# Designing a minibinder for HypA

The target is hydrogenase expression protein HypA from Bacteroidota.

Target sequence: MDIKQFLFSLPDKVAPEAVEGLSTLFHFDIADAGLFTVKLDNGKFDVSEGLTGEATCKVTSSAEVLEKLLSKELNPMMAMMTGKLKISNVGEMLKYAKMFGLM

Starting binder: NKEEEAEEIIDQLSEAMQETEEAIENGEELDFNIKNFETLFKEVKEYFSEDEDFSEVVEEFEDKFEKILRKLKRKKKKQ

In silico complex, binder last:
Amino acid sequence: MDIKQFLFSLPDKVAPEAVEGLSTLFHFDIADAGLFTVKLDNGKFDVSEGLTGEATCKVTSSAEVLEKLLSKELNPMMAMMTGKLKISNVGEMLKYAKMFGLM
Amino acid sequence: NKEEEAEEIIDQLSEAMQETEEAIENGEELDFNIKNFETLFKEVKEYFSEDEDFSEVVEEFEDKFEKILRKLKRKKKKQ
């Protein structure tokens, strides 16, 4: 699985009404895949390379761990408990977990 | 739909807690951080704290969480 391609495809997969009124900014620091910013701002859904802006939530993992999470081979709660997935703001992640394909 | 999303969160947390308990009982080595476990449970509890419909589920998780936490602290103390 290509992590960059997955993240950059998200704006095309999410209905505009599903992100209406949402305001959040995620940083993804994925070892062996890169650094990414996912921004939702009142109906605008933007994905870019690099860590820009001020993140509401930071996500850190390896590419392998993220691939297993997206394929449902690894339980995200277990990954967080073992430190394989690091989330700076779990409450914010829970709000968007389905959109990111993590739950 | 918020009920469906809540059930999925609850199911995944229950599975992780069960796997943790089984690993402890089997003597399996987990690369486990007790702080991550405490933080995760606290955040999940806060996520559900505004909804009285989940109060019984939160109480059940709280009881199970405390039992697992005591087992984890005993295991780490023995290492």

All structures and binding changes here are computed predictions, not observations.

## Design 1

Problem: Binder Glu5, in helix 1, grazes target Lys98. What does aspartate in its place do?

Solution: Predicted binding is unchanged. The shorter acid also only grazes Lys98, so little seems to be at stake. The starting binder remains the baseline.

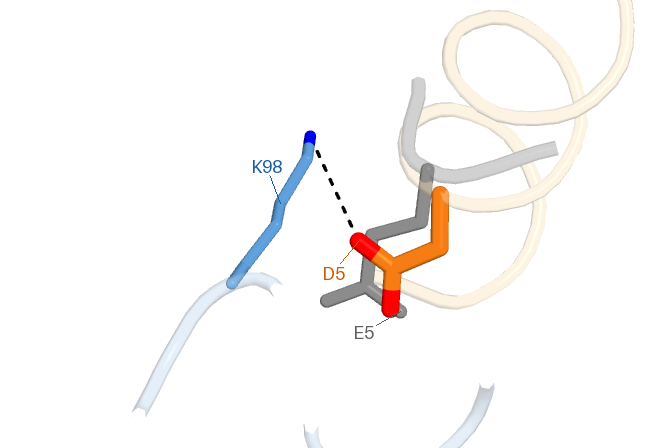
Aspartate in place of Glu5 near Lys98, with the old side chain gray, the new one orange and target residues blue. In every panel, a dashed line is a polar contact in that particular model; the discussion ignores those that don't recur across predictions.

## Design 2

Problem: Binder Glu8, in helix 1, rests against target Met103. How does isoleucine in its place fare?

Solution: The substitution is predicted to be neutral and is dropped. Isoleucine keeps the Met103 contact, apparently gaining nothing from being hydrophobic.

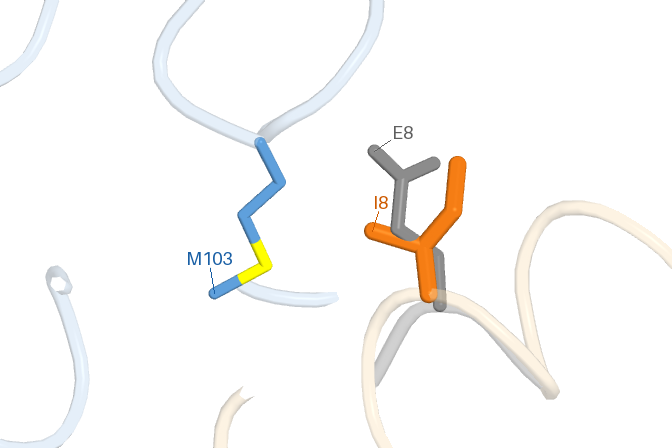
Isoleucine in place of Glu8, with target Met103.

## Design 3

Problem: What if threonine in place of binder Glu5 removes the charge beside target Lys98?

Solution: Computed binding holds level, so the baseline stands. Threonine only brushes target Leu94 and Lys98, and new packing by binder Ile9 and Phe32 brings no net benefit.

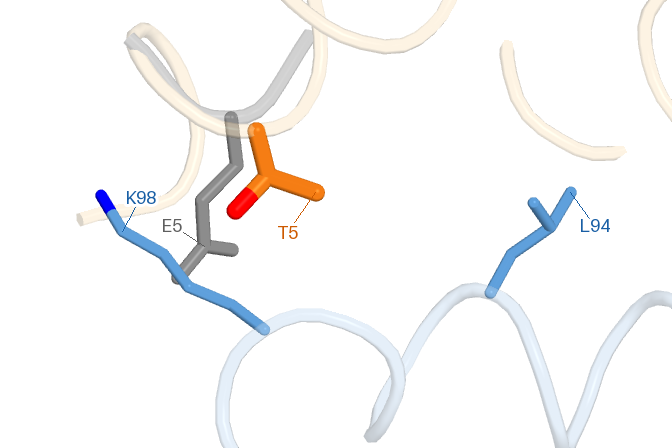
Threonine in place of Glu5, with target Leu94 and Lys98.

## Design 4

Problem: Binder Phe37, in helix 2, lies against target Met81. What follows from asparagine in its place?

Solution: This is expected to enhance affinity and becomes the baseline. Asn37 still touches Met81 and also hydrogen-bonds to its backbone, which a phenyl ring cannot do. That bond plausibly explains the gain, although nearby packing shifts too: binder Leu40, for example, trades target Met77 for Val90.

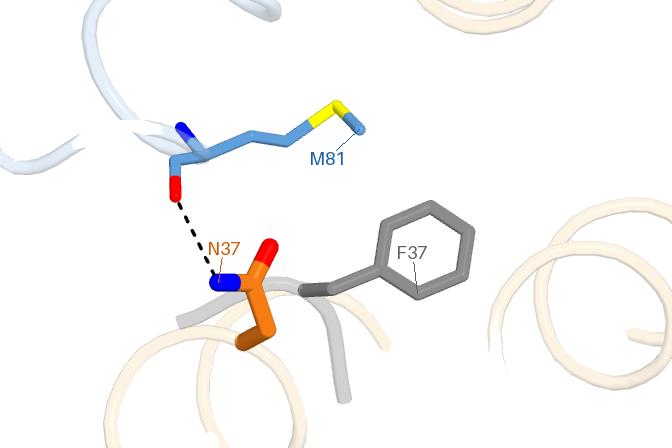
Asparagine in place of Phe37, with target Met81.

## Design 5

Problem: Binder Val44, in helix 2, just reaches target Val90 and Leu94. Does isoleucine in its place matter?

Solution: Predicted binding is unchanged, and valine stays. The larger side chain meets target Met77 instead, seemingly an even exchange.

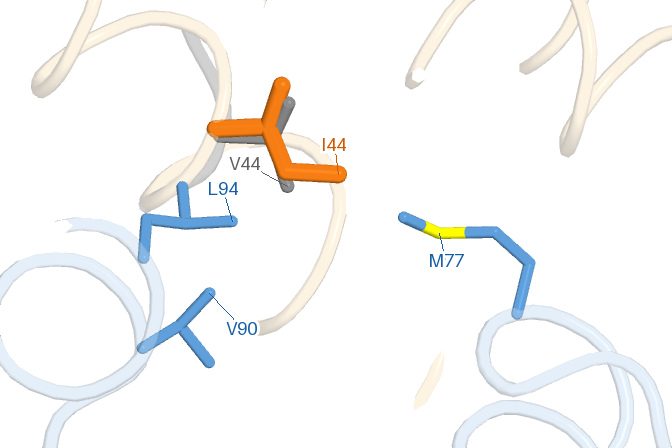
Isoleucine in place of Val44, with target Met77, Val90 and Leu94.

## Design 6

Problem: Binder Tyr47, in helix 2, sits against target Gly91, Leu94 and Lys95. What is the effect of phenylalanine in its place?

Solution: Computed binding goes down, so tyrosine stays. The ring keeps those neighbors, but binder Glu8 loses a salt bridge to target Lys98 while touching Met103. The hydroxyl may help seat the binder, though no hydrogen bond from it to the target appears.

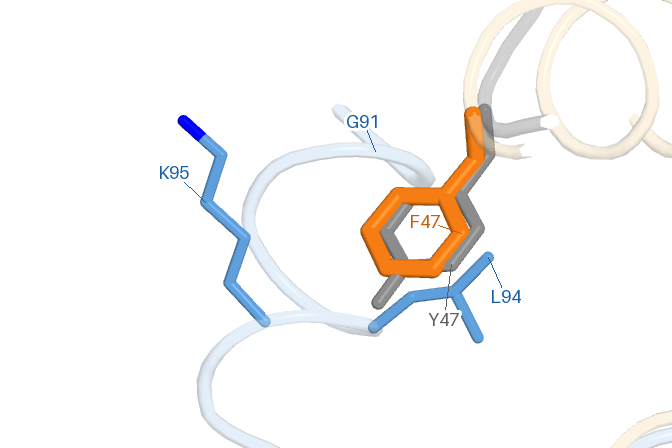
Phenylalanine in place of Tyr47, with target Gly91, Leu94 and Lys95.

## Design 7

Problem: Binder Glu19, in helix 1, skims target Asn75 and Met78. How does phenylalanine in its place compare?

Solution: It is predicted to be neutral and is not kept. The ring settles against Met78, but this patch may be too peripheral to reward it.

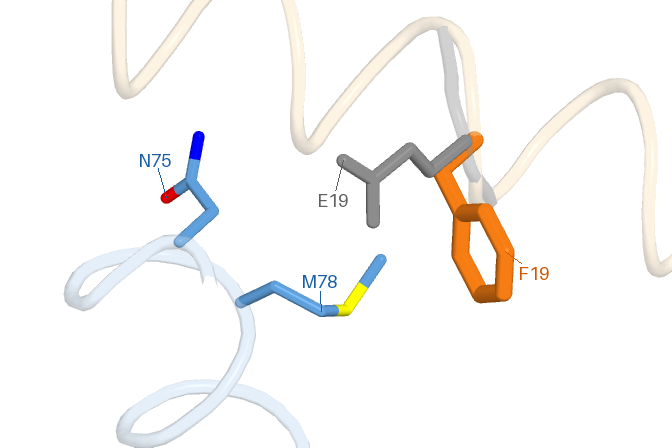
Phenylalanine in place of Glu19, with target Asn75 and Met78.

## Design 8

Problem: Binder Leu40, in helix 2, nestles against target Met80 and Val90. What happens with glutamine in its place?

Solution: Predicted binding is greatly reduced, and leucine stays. Glutamine reaches the same residues, but burying its polar amide among hydrophobic side chains is probably costly. Binder Phe65 also loses contact with target Met81.

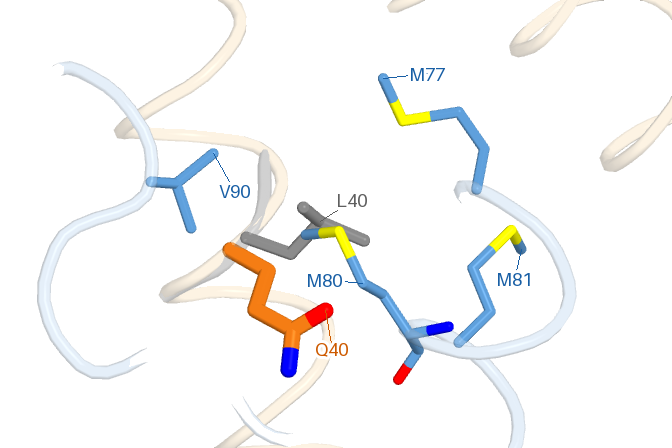
Glutamine in place of Leu40, with target Met77, Met80, Met81 and Val90.

## Design 9

Problem: Binder Ala16, in helix 1, touches target Met77 and Met78. What does leucine in its place do?

Solution: It is expected to reduce affinity and is dropped. Leucine also reaches target Met81, and new polar contacts form elsewhere, but binder Leu40 leaves target Val90. The added bulk may push the interface out of register.

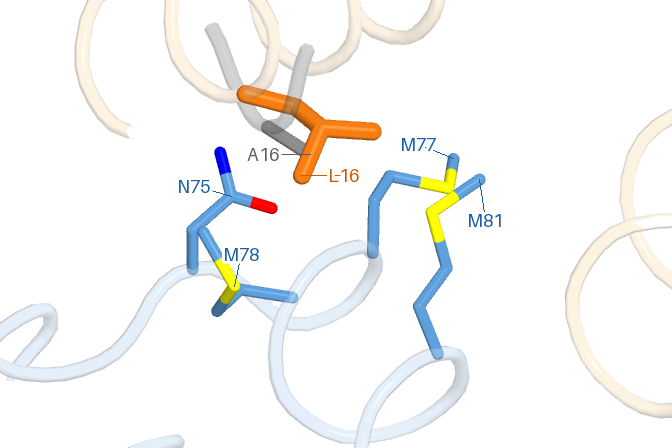
Leucine in place of Ala16, with target Asn75, Met77, Met78 and Met81.

## Design 10

Problem: How does serine in place of binder Ala16 fare against target Met77 and Met78?

Solution: Computed binding goes down sharply, so alanine stays. Serine keeps Met77 but loses Met78. Its hydroxyl probably suits these methionines poorly, and serine favors helices less than alanine does. Taken with leucine, this suggests a site for something both small and nonpolar.

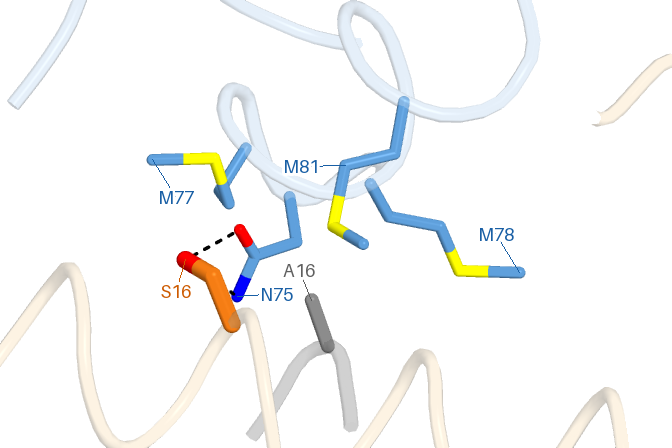
Serine in place of Ala16, with target Asn75, Met77, Met78 and Met81.

## Design 11

Problem: In the current baseline, binder Glu8 forms a salt bridge with target Lys98. What comes of aspartate in its place?

Solution: Predicted binding is improved, and this becomes the baseline, carrying Asn37 and Asp8. Aspartate keeps the salt bridge and also lies against Lys98. The shorter, less flexible acid may hold the lysine more snugly, offering a charge pairing that isoleucine cannot.

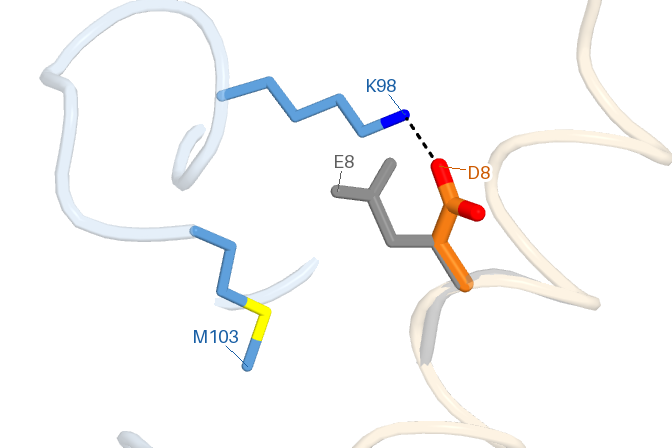
Aspartate in place of Glu8, with target Lys98 and Met103.

## Design 12

Problem: Binder Gln12, in helix 1, touches target Pro76 and hydrogen-bonds through its backbone to target Asn75. How does leucine in its place perform?

Solution: The substitution is predicted to be deleterious and is discarded. Leucine retains both interactions and adds packing with target Asn75 and Met103, so the contacts do not explain the loss. This spot may prefer a polar side chain.

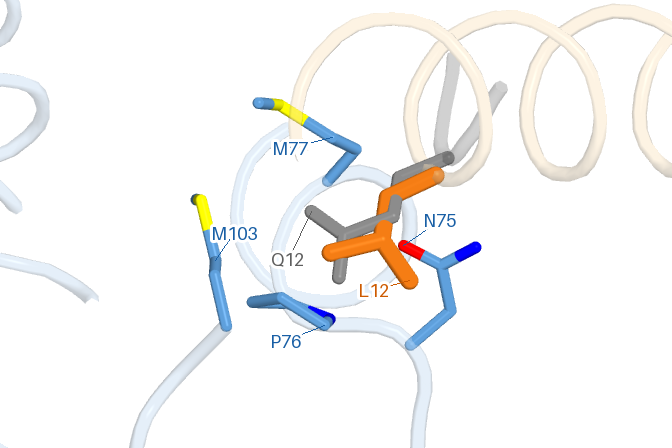
Leucine in place of Gln12, with target Asn75, Pro76, Met77 and Met103.

## Design 13

Problem: Binder Asp31 lies in a loop, with no persistent target contact. Does asparagine in its place make a difference?

Solution: Computed binding goes down, and aspartate stays. Asparagine brushes target Met81 and Thr82, while binder Leu40 loses Met81. Removing the charge may shift the loop and the helix after it.

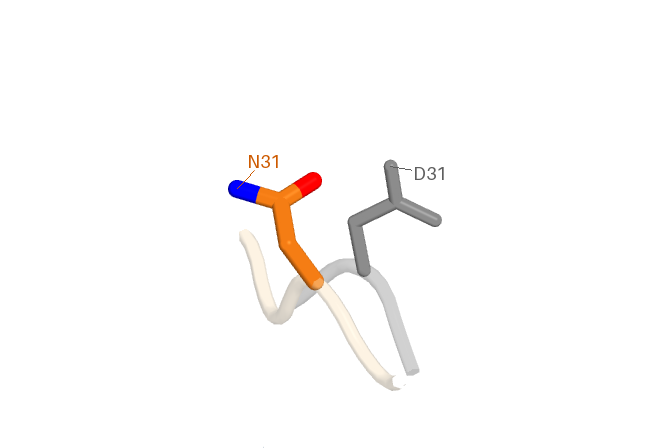
Asparagine in place of Asp31, with no target residue close enough to draw.

## Design 14

Problem: With Asp8 present, binder Glu5 rests against target Lys98. What does aspartate in place of Glu5 do now?

Solution: This time it is expected to reduce affinity, so the baseline holds. Asp5 gains a salt bridge to Lys98, but binder Phe65 loses target Met81. Since the same substitution is neutral in the starting binder, two short acids may be competing for one lysine.

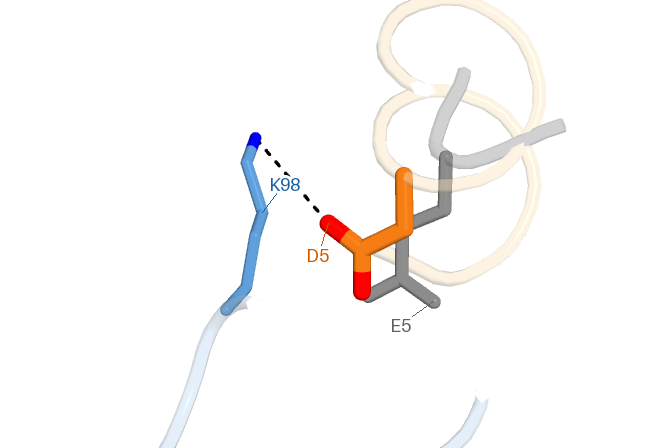
Aspartate in place of Glu5, with target Lys98.

## Design 15

Problem: Binder Tyr47 still meets target Gly91, Leu94 and Lys95. How does phenylalanine in its place fare alongside Asp8?

Solution: Predicted binding is greatly reduced, and tyrosine again stays. The ring loses Lys95, while binder Phe32 and Phe65 lose target Thr82 and Met81, respectively. Both phenylalanine designs suggest that the hydroxyl helps position the binder.

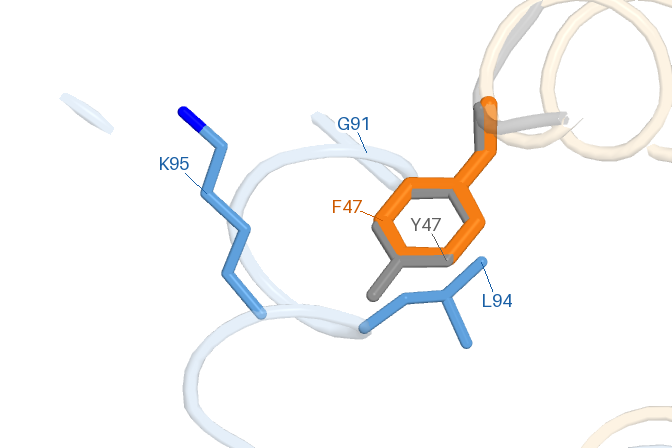
Phenylalanine in place of Tyr47, with target Gly91, Leu94 and Lys95.

## Design 16

Problem: Binder Glu4, in helix 1, has no lasting target contact. What follows from aspartate in its place?

Solution: It is predicted to be deleterious and is dropped. Aspartate makes no lasting contact either, leaving the cause unclear; its lower helix propensity is one possibility.

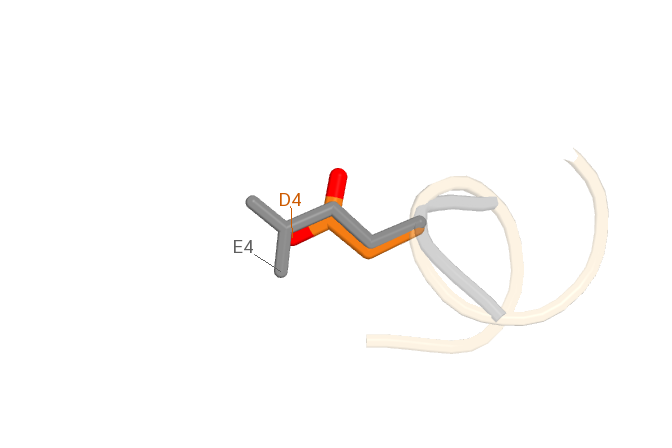
Aspartate in place of Glu4, with no target residue close enough to draw.

## Design 17

Problem: Binder Glu46, in helix 2, does not consistently touch the target. What happens with alanine in its place?

Solution: Computed binding goes down steeply, so glutamate stays. Alanine is also out of reach. Elsewhere, binder Glu15 gains a hydrogen bond to target Asn75 and binder Phe65 loses target Met81, which hardly explains so large a loss.

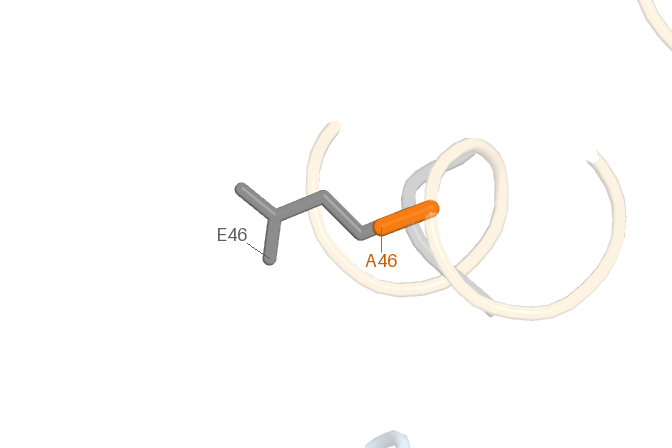
Alanine in place of Glu46, with no target residue close enough to draw.

## Design 18

Problem: Binder Ala6, in helix 1, lacks a stable target contact. What does arginine in its place do?

Solution: It is expected to reduce affinity and is not kept. Arginine does not engage the target, yet the interface rearranges. Despite new contacts elsewhere, binder Asn37 loses its hydrogen bond to target Met81, and binder Ala16 and Leu40 lose target Met77 and Val90, respectively. The long side chain may disturb how the binder's helices sit.

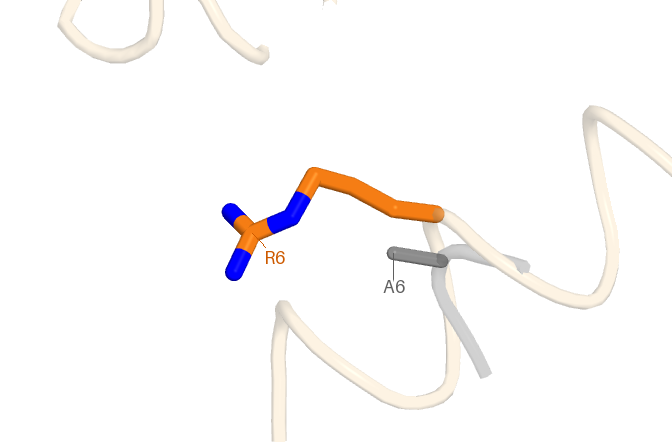
Arginine in place of Ala6, with no target residue close enough to draw.

## The best design and what the target favors

Design 11 is the best overall, with asparagine in place of Phe37 and aspartate in place of Glu8. Its interface is confidently modelled, and its predicted binding is greatly improved over the start.

Final binder: NKEEEAEDIIDQLSEAMQETEEAIENGEELDFNIKNNETLFKEVKEYFSEDEDFSEVVEEFEDKFEKILRKLKRKKKKQ

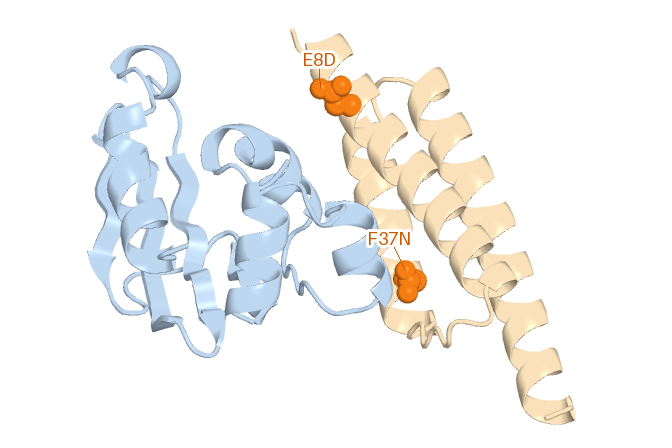
The final complex, with the target pale blue, the binder pale orange and the substituted side chains as orange spheres.

The predictions favor nonpolar side chains against the target's methionine-rich surface: small Ala16 at Met77 and Met78, and Leu40 at Met80, Met81 and Val90. Binder Phe32 and Phe65 also cover target Met81, and binder Ile9 meets target Leu94, though these positions are untested.

Around that patch, they favor well-placed polar groups on the binder: Asn37 bonding to the target's Met81 backbone, Asp8 pairing with target Lys98, Gln12 beside target Asn75 and Pro76, and Tyr47, hydroxyl included, against target Gly91, Leu94 and Lys95.

They disfavor polar residues at binder positions 16 and 40, bulk at 16, and aspartate at 5 alongside Asp8. Added hydrophobicity at 8, 12, 19 or 44 brings no predicted gain. Binder Glu4, Ala6, Asp31 and Glu46 are best retained, since the substitution tried at each lowers computed binding even though they lack steady contact with the target.